# Designing a nanobody against a Eubacteriales carrier domain

The target is a carrier domain-containing protein from Eubacteriales.

Target sequence: MTVSNKSIEDKLDRVFTEKFGCSADKVEMMREHRFLSSEIGFSAANLLELFIEVEKEFGIIFSKDEILSTQFDDYTELVEGINKKLGGE

Starting nanobody, numbered sequentially along the chain: QVKLEESGGGLVQAGRSLRLSCAASEHTSSALFLGWFRQAPGKERESVAVIDTDTGSTSYADSVKGRFTISRDNAKKTLYLQMNSLKPEDTAVYYCAALRRDGSLTISWGQGTQVTVSS

This is the structural model for those sequences.
Amino acid sequence: MTVSNKSIEDKLDRVFTEKFGCSADKVEMMREHRFLSSEIGFSAANLLELFIEVEKEFGIIFSKDEILSTQFDDYTELVEGINKKLGGE
Amino acid sequence: QVKLEESGGGLVQAGRSLRLSCAASEHTSSALFLGWFRQAPGKERESVAVIDTDTGSTSYADSVKGRFTISRDNAKKTLYLQMNSLKPEDTAVYYCAALRRDGSLTISWGQGTQVTVSS
């Protein structure tokens, strides 16, 4: 069974809009800017809450190293990480 | 389930100090992170200070660096925030938080303690 990145992006965008109150424009900006950047403006608390909501939404588990790294402060890397954990391409 | 209770807030003059305490119902040494956050009226909750429970590494918001110190006492299950040289812009409700993994990732928040800094 494979899960497309588009399907993951759609669900993730909804997490941002519904759980974090982000506008559609801000979610689009996330493709080009890291979450913690001044352009997006997530705090460390927001990023921790994001990991929590993503685990719930997709039924996946992040390791402590993944939570502590800067890898998933990036929209594209996060989508790819979710896909990898779901066993898709 | 961990329960967190903040204390030590109050009304204080600018330039003075306060020490916040956060009592936990369970040992917090199993948490991934412990931290203090704050929320001023009309603003989002922001990180103030965080401690990595494994390494003891600390991280602070730029606005509080050199003035605030996070620490913990694992035997007492207590997290502290020493706040020196307080400014009116430090006025907020202060929350302690624990990020834990008990199967799933969860964050526990205290109910908050008000800190008001008068000029």

All structures and binding effects here are computed rather than measured, and may be mistaken.

## 1. R101S

Does R101S improve on the starting nanobody? No, it is predicted to be a step back. The mutation replaces a long, positively charged side chain in the binder's CDR3 loop with a small polar one. Neither version settles into a reliable position on the target, so no contact explains the drop. The starting design remains the parent, the best design so far and the basis of the next mutant.

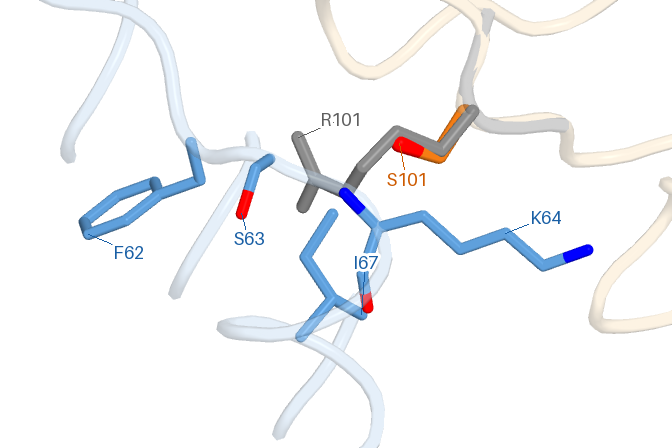
R101S near target Phe62, Ser63, Lys64 and Ile67, with the old binder laid onto the new pose, the old side chain in gray, the new one in orange and target residues in blue. Each close-up shows one of several predicted models, with close polar atoms joined by dashes; a bond that most other predictions lack is treated as absent in the text.

## 2. F33W

Is binding tighter, looser or the same with F33W? About the same, by prediction. Binder Phe33, in CDR1, becomes a larger aromatic residue. The docking is uncertain with either ring, and the parent stays.

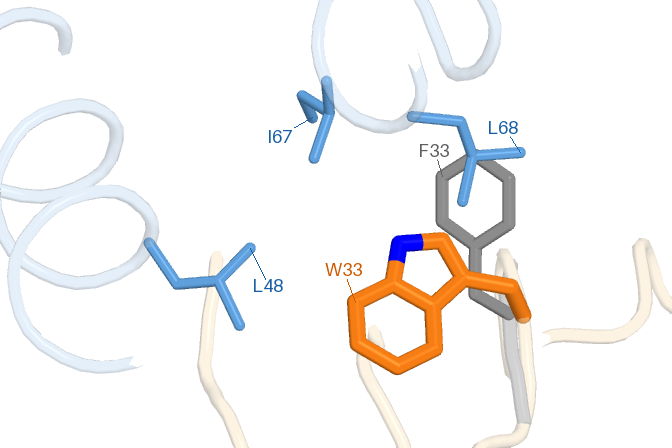
F33W near target Leu48, Ile67 and Leu68, with the old binder laid onto the new pose.

## 3. D52E

Is the D52E mutant a better binder than the parent? No, the two are predicted to be on par. Glutamate keeps the negative charge at this CDR2 position and extends it by one carbon. With no dependable pose for either design, we learn little about what that charge might reach, and Asp52 is kept.

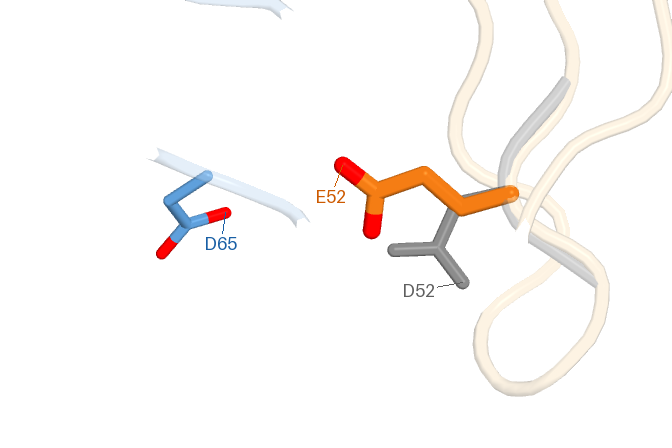
D52E near target Asp65, with the old binder laid onto the new pose.

## 4. L99F

Would L99F be expected to raise or lower binding? Most likely neither. An aromatic ring replaces a branched hydrophobic side chain in CDR3, but the binder's placement is still unresolved. Leu99 stays.

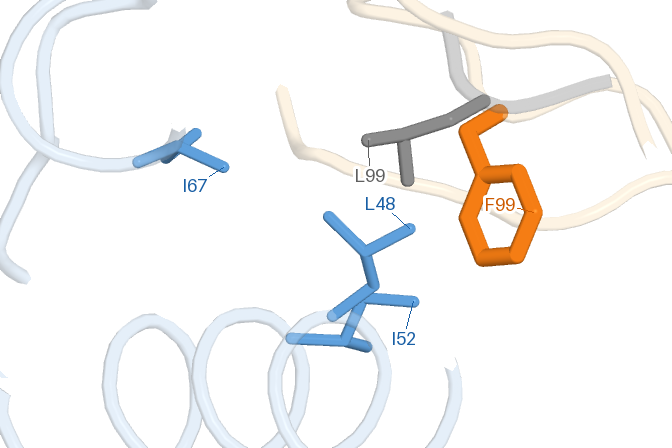
L99F with target Leu48, Ile52 and Ile67.

## 5. I107F

Does I107F represent an improvement? No, the prediction is a regression. This CDR3 position remains hydrophobic but takes on a bigger, flatter side chain. Shape may matter here, though neither design docks clearly enough to show how. The mutation is dropped.

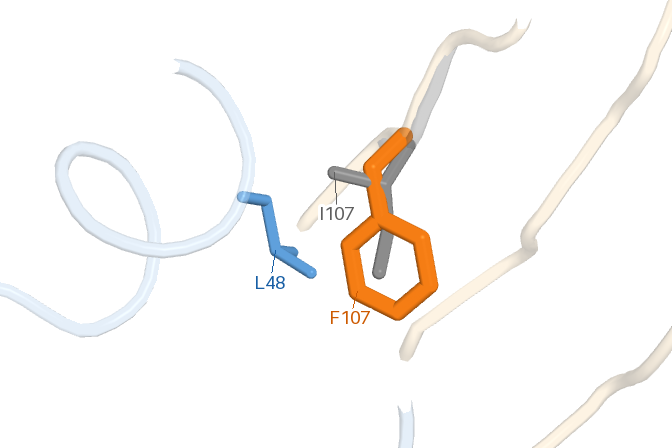
I107F near target Leu48, with the old binder laid onto the new pose.

## 6. R101E

What is the verdict on R101E? Looser predicted binding. The mutation reverses the charge at binder position 101, and again there are no trustworthy contacts to compare. Since serine also fares worse, arginine seems to supply something useful, perhaps its positive charge or its reach. The parent keeps it.

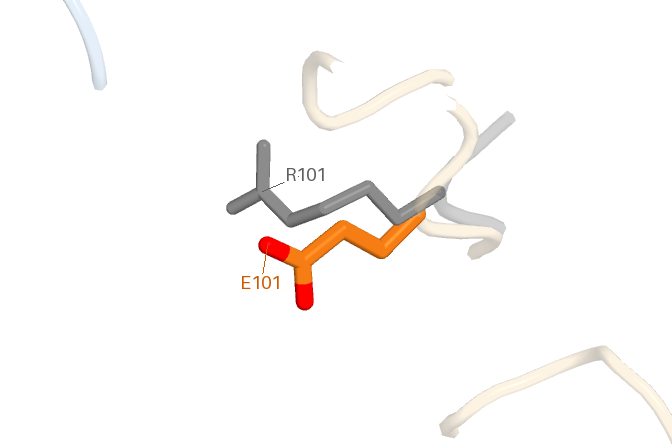
R101E, with the old binder laid onto the new pose and no target residue close enough to draw.

## 7. L32W

Does L32W make a better binder than the parent? Yes, a far better one, by prediction. With leucine at this CDR1 position, the nanobody has no settled place on the target. With tryptophan, a defined complex appears: Trp32 lies against target Ser63, Lys64 and Ile67 and makes a backbone hydrogen bond with Lys64.

The broad indole ring can cover both a hydrophobic side chain and the carbon stem of a lysine. It plausibly anchors the binder at this spot, where a target loop runs into a helix. L32W becomes the parent.

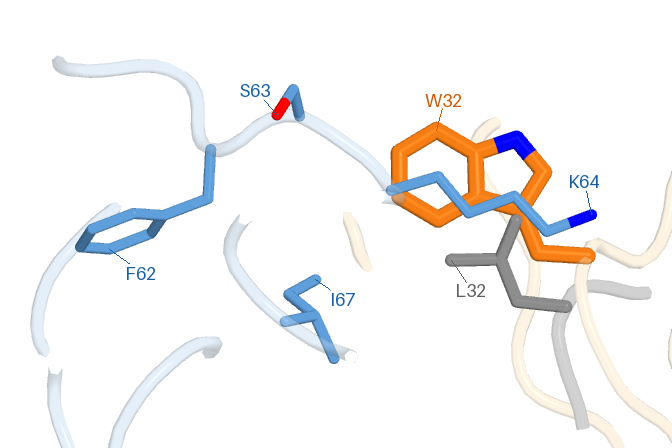
L32W with target Phe62, Ser63, Lys64 and Ile67.

## 8. F33L

Should F33L raise or lower binding? Raise it, most likely. In the parent, binder Phe33 rests against target Lys64 and Leu68, while the smaller leucine touches only Leu68.

Losing a contact does not itself explain a gain. One possibility is that leucine keeps the useful hydrophobic contact while leaving more room around Lys64, which neighboring Trp32 also engages. That would fit with the bulkier F33W bringing no benefit, although it was tried before the binder had a clear pose. F33L is carried forward.

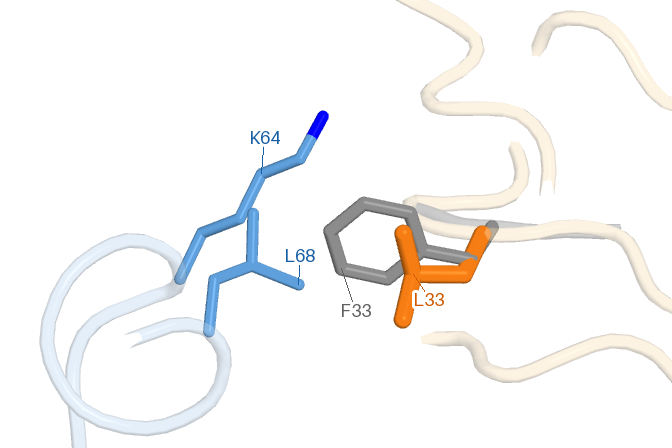
F33L with target Lys64 and Leu68.

## 9. I107L

Is I107L an improvement in binding? Yes, it is predicted to be. The side chain keeps its size but branches one carbon farther from the backbone, and its contact moves from target Ile52 to Leu48, one turn along the same helix. Elsewhere, a backbone hydrogen bond between binder Arg45 and target Ser43 disappears.

The mutant comes out ahead despite that loss, suggesting that leucine fits this hydrophobic surface better. Given the earlier setback with phenylalanine, shape appears to count for more than bulk. I107L joins L32W and F33L in the parent.

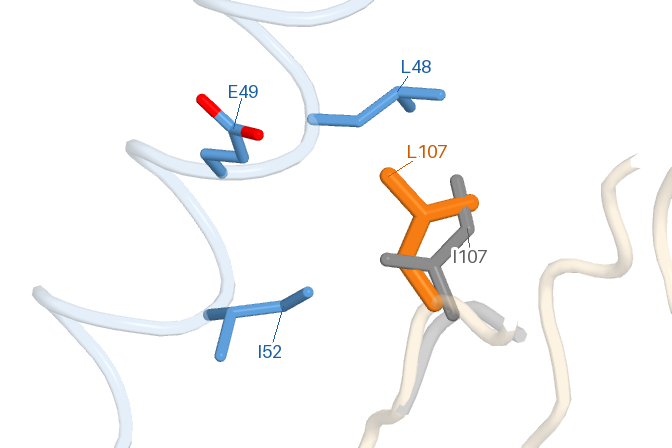
I107L with target Leu48, Glu49 and Ile52.

## 10. W32I

Does W32I bind more tightly, more loosely or the same? More loosely, according to the prediction. Isoleucine keeps the backbone hydrogen bond and the packing with target Lys64, but loses tryptophan's contacts with Ser63 and Ile67. Other binder residues pick up contacts: Leu33 and Asp52 with Lys64, and framework Phe37 with target Leu48.

Those additions evidently do not compensate. Both leucine and isoleucine fall short at position 32, which points to the value of a wide ring spanning several target residues. Trp32 stays.

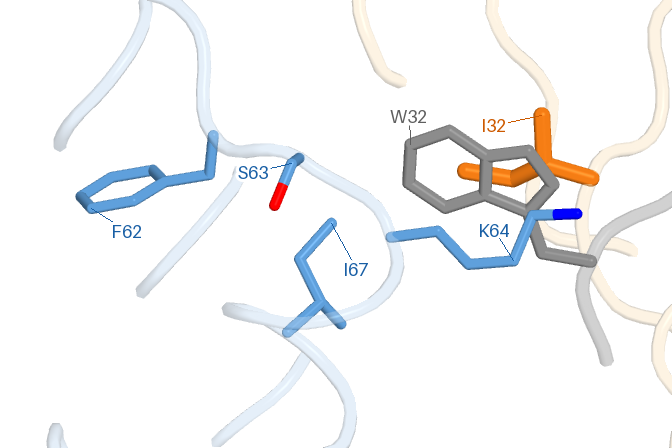
W32I with target Phe62, Ser63, Lys64 and Ile67.

## 11. S104P

Is the S104P mutant better than the parent? No, they are expected to bind about equally. Proline restricts the backbone, which can help or hurt a loop such as CDR3. Here it seems to be tolerated, and neither residue makes lasting contact with the target. The parent keeps Ser104.

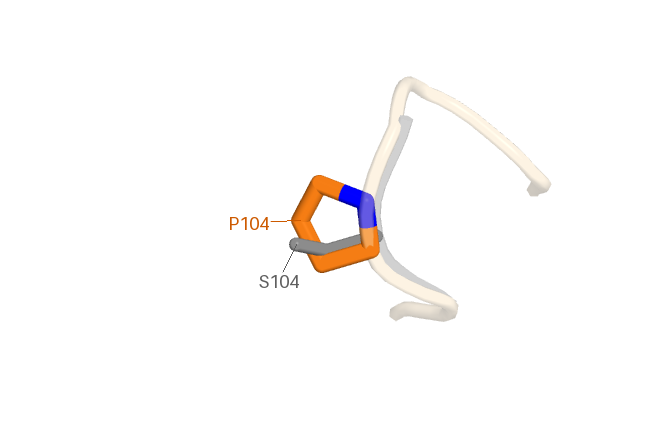
S104P, with no target residue close enough to draw.

## 12. T106I

Which way would T106I be expected to move binding? Sharply down. Binder Thr106, in CDR3, only grazes target Ile52, and with isoleucine in its place the nanobody no longer docks reliably.

So faint a contact does not explain so large a loss. Threonine's hydroxyl may help hold the loop in shape, or the larger isoleucine may crowd its surroundings. A nearby hydrophobic target residue is no guarantee that a greasier side chain will help, and Thr106 is retained.

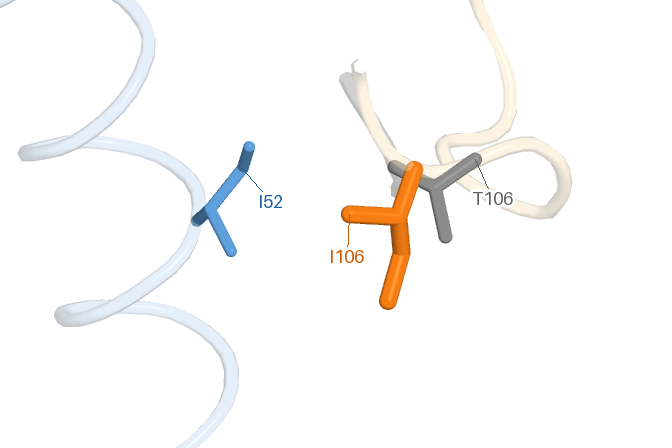
T106I near target Ile52, with the mutant laid onto the parent's pose.

## 13. D54Y

Does D54Y improve binding? No, it is predicted to weaken it. Binder Asp54, in CDR2, forms a salt bridge with target Lys64, whereas tyrosine just brushes that lysine. The backbone hydrogen bond between binder Trp32 and Lys64 is lost as well.

A neutral ring cannot replace the charge pairing, and the second loss suggests that the contacts around Lys64 support one another. Asp54 stays.

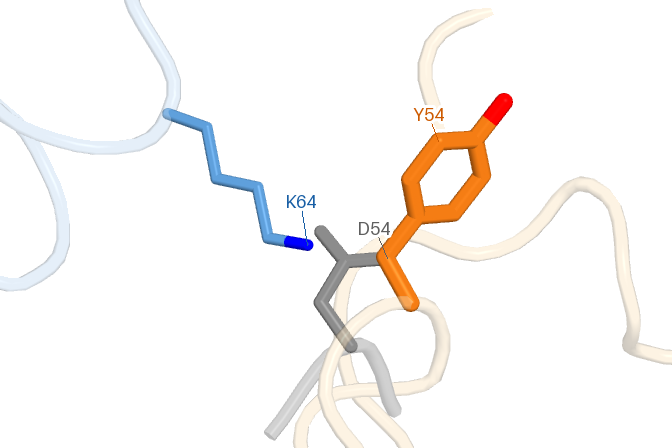
D54Y with target Lys64.

## 14. G56D

Tighter, looser or the same for G56D? The same, as modelled. This adds another negative charge to CDR2, close in sequence to Asp54, but neither glycine nor aspartate engages the target consistently. An extra acid probably has little to offer without a partner in reach. The parent is unchanged.

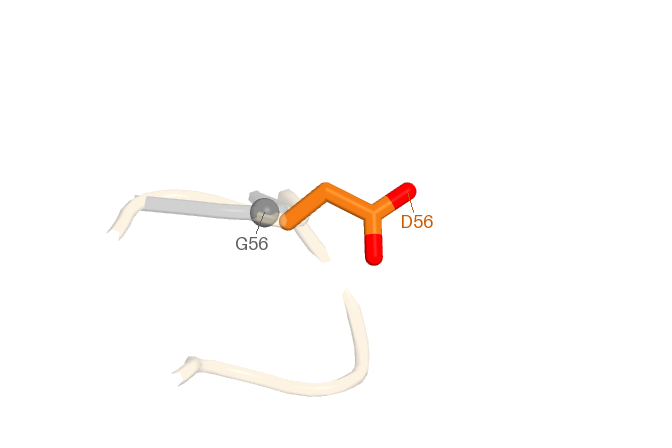
G56D, with no target residue close enough to draw.

## 15. D52W

Is D52W a better binder than the parent? No, it is predicted to be far poorer. Like Asp54, binder Asp52 forms a salt bridge with target Lys64. Tryptophan gives that up and leans on target Leu68 instead. Meanwhile, binder Leu33 loses its own contact with Leu68, and Trp32 loses its backbone hydrogen bond to Lys64.

The big ring seems to displace a useful neighbor as well as removing a charge. The earlier D52E, which kept the charge, made little difference, though in a design without a clear pose. Asp52 is kept.

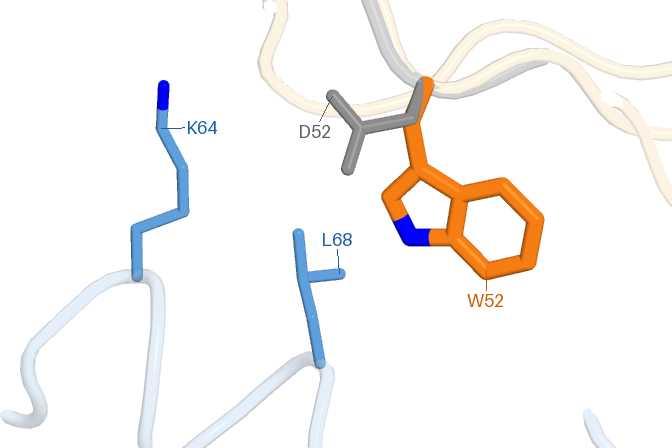
D52W with target Lys64 and Leu68.

## 16. L105R

Would L105R be expected to strengthen or weaken binding? Weaken it, and by a lot. Binder Leu105, in CDR3, nestles among target Phe51, Ile52, Glu55 and Ile67, a largely hydrophobic patch spanning two helices. With arginine, the complex has no dependable pose.

Glu55 might look like a partner for a positive charge, but the likelier reading is that a long, charged side chain cannot replace leucine's snug nonpolar fit. The mutation is discarded.

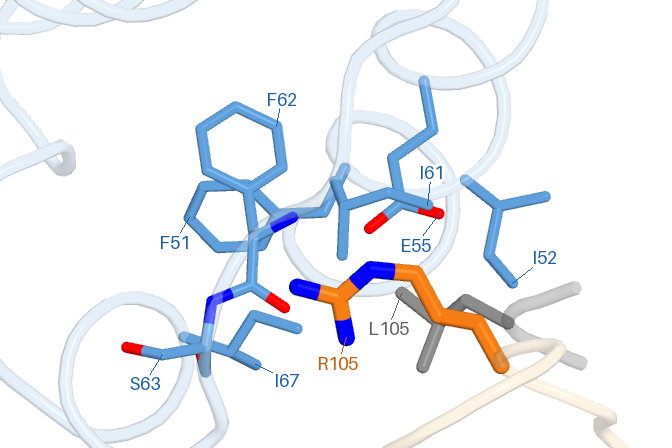
L105R near target Phe51, Ile52, Glu55, Ile61, Phe62, Ser63 and Ile67, with the mutant laid onto the parent's pose.

## 17. L105A

Does L105A represent an improvement? No, a large regression is predicted. Alanine brings no charge, but it removes most of the side chain that meets target Phe51, Ile52, Glu55 and Ile67, and the docking again becomes uncertain. Together with L105R, this suggests that the position needs both nonpolar character and enough volume to fill the patch. Leu105 stays.

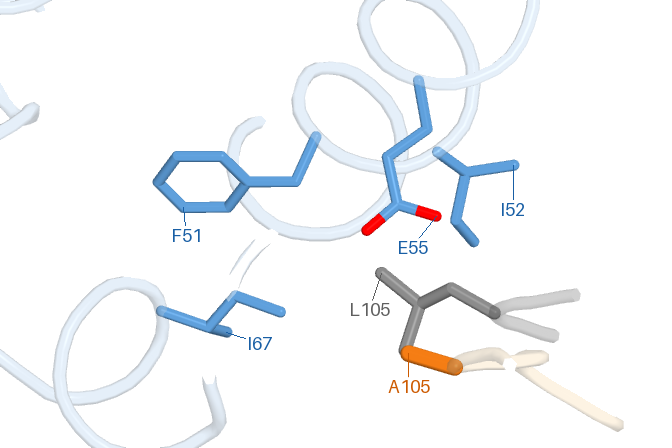
L105A near target Phe51, Ile52, Glu55 and Ile67, with the mutant laid onto the parent's pose.

## 18. R101Y

What is the verdict on R101Y? Much looser predicted binding. In the parent, binder Arg101 forms a salt bridge with target Glu55, lies against Ile61 and hydrogen-bonds to the backbone of Phe62. The tyrosine mutant has no reliable placement.

Arginine's long stem and charged, hydrogen-donating tip suit all these jobs at once. Serine, glutamate and tyrosine each lack that combination, which may be why all fare worse, though the first two were tried before a pose emerged. Arg101 is retained.

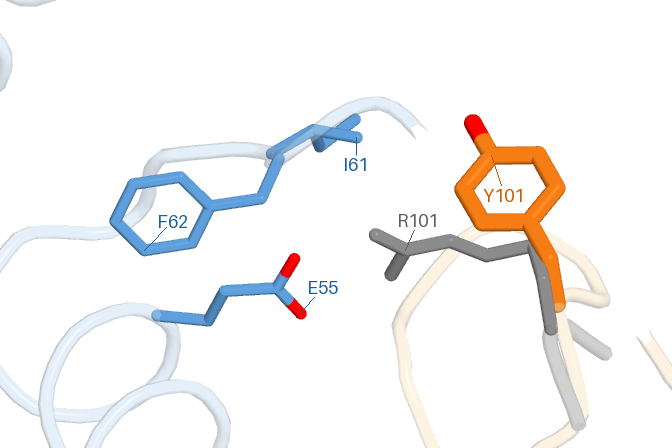
R101Y with target Glu55, Ile61 and Phe62.

## What the target wants from a binder

The best design is L32W/F33L/I107L. It is predicted to bind far better than the starting nanobody, and its modelled interface is moderately confident.

Final sequence: QVKLEESGGGLVQAGRSLRLSCAASEHTSSAWLLGWFRQAPGKERESVAVIDTDTGSTSYADSVKGRFTISRDNAKKTLYLQMNSLKPEDTAVYYCAALRRDGSLTLSWGQGTQVTVSS

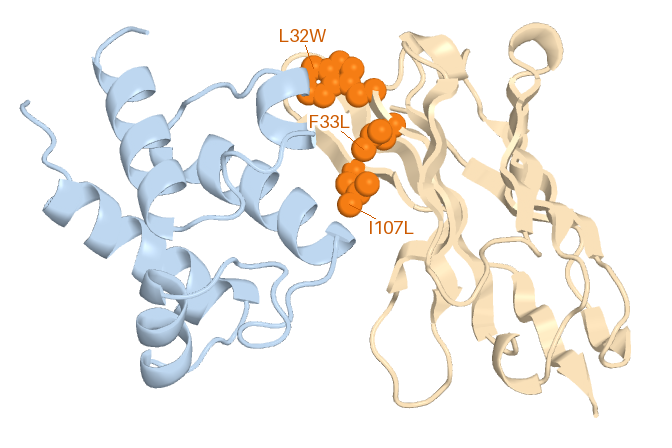
The whole final complex, with the target in pale blue, the binder in pale orange and the side chains that differ from the start as orange spheres.

The predictions favor a broad aromatic residue at binder position 32, where tryptophan covers target Ser63, Lys64 and Ile67. They favor leucine at three binder positions: 33 against target Leu68, 107 against Leu48, and 105 in the patch formed by Phe51, Ile52, Glu55 and Ile67. Framework Phe37 and Trp109 also rest against target Ala45, though neither was mutated.

Charge is favored where it has a partner. Binder Asp52 and Asp54 both pair with target Lys64, while binder Arg101 pairs with Glu55 and reaches the loop at Ile61 and Phe62.

The predictions argue against trading those charged residues for aromatic rings, putting a smaller aliphatic residue in place of Trp32, shrinking or charging Leu105, and replacing Thr106 with isoleucine. The mutations tried at binder positions 56 and 104, which make no steady contact, bring no predicted gain. Overall, they favor hydrophobic side chains shaped to each patch, supported by salt bridges to target Lys64 and Glu55.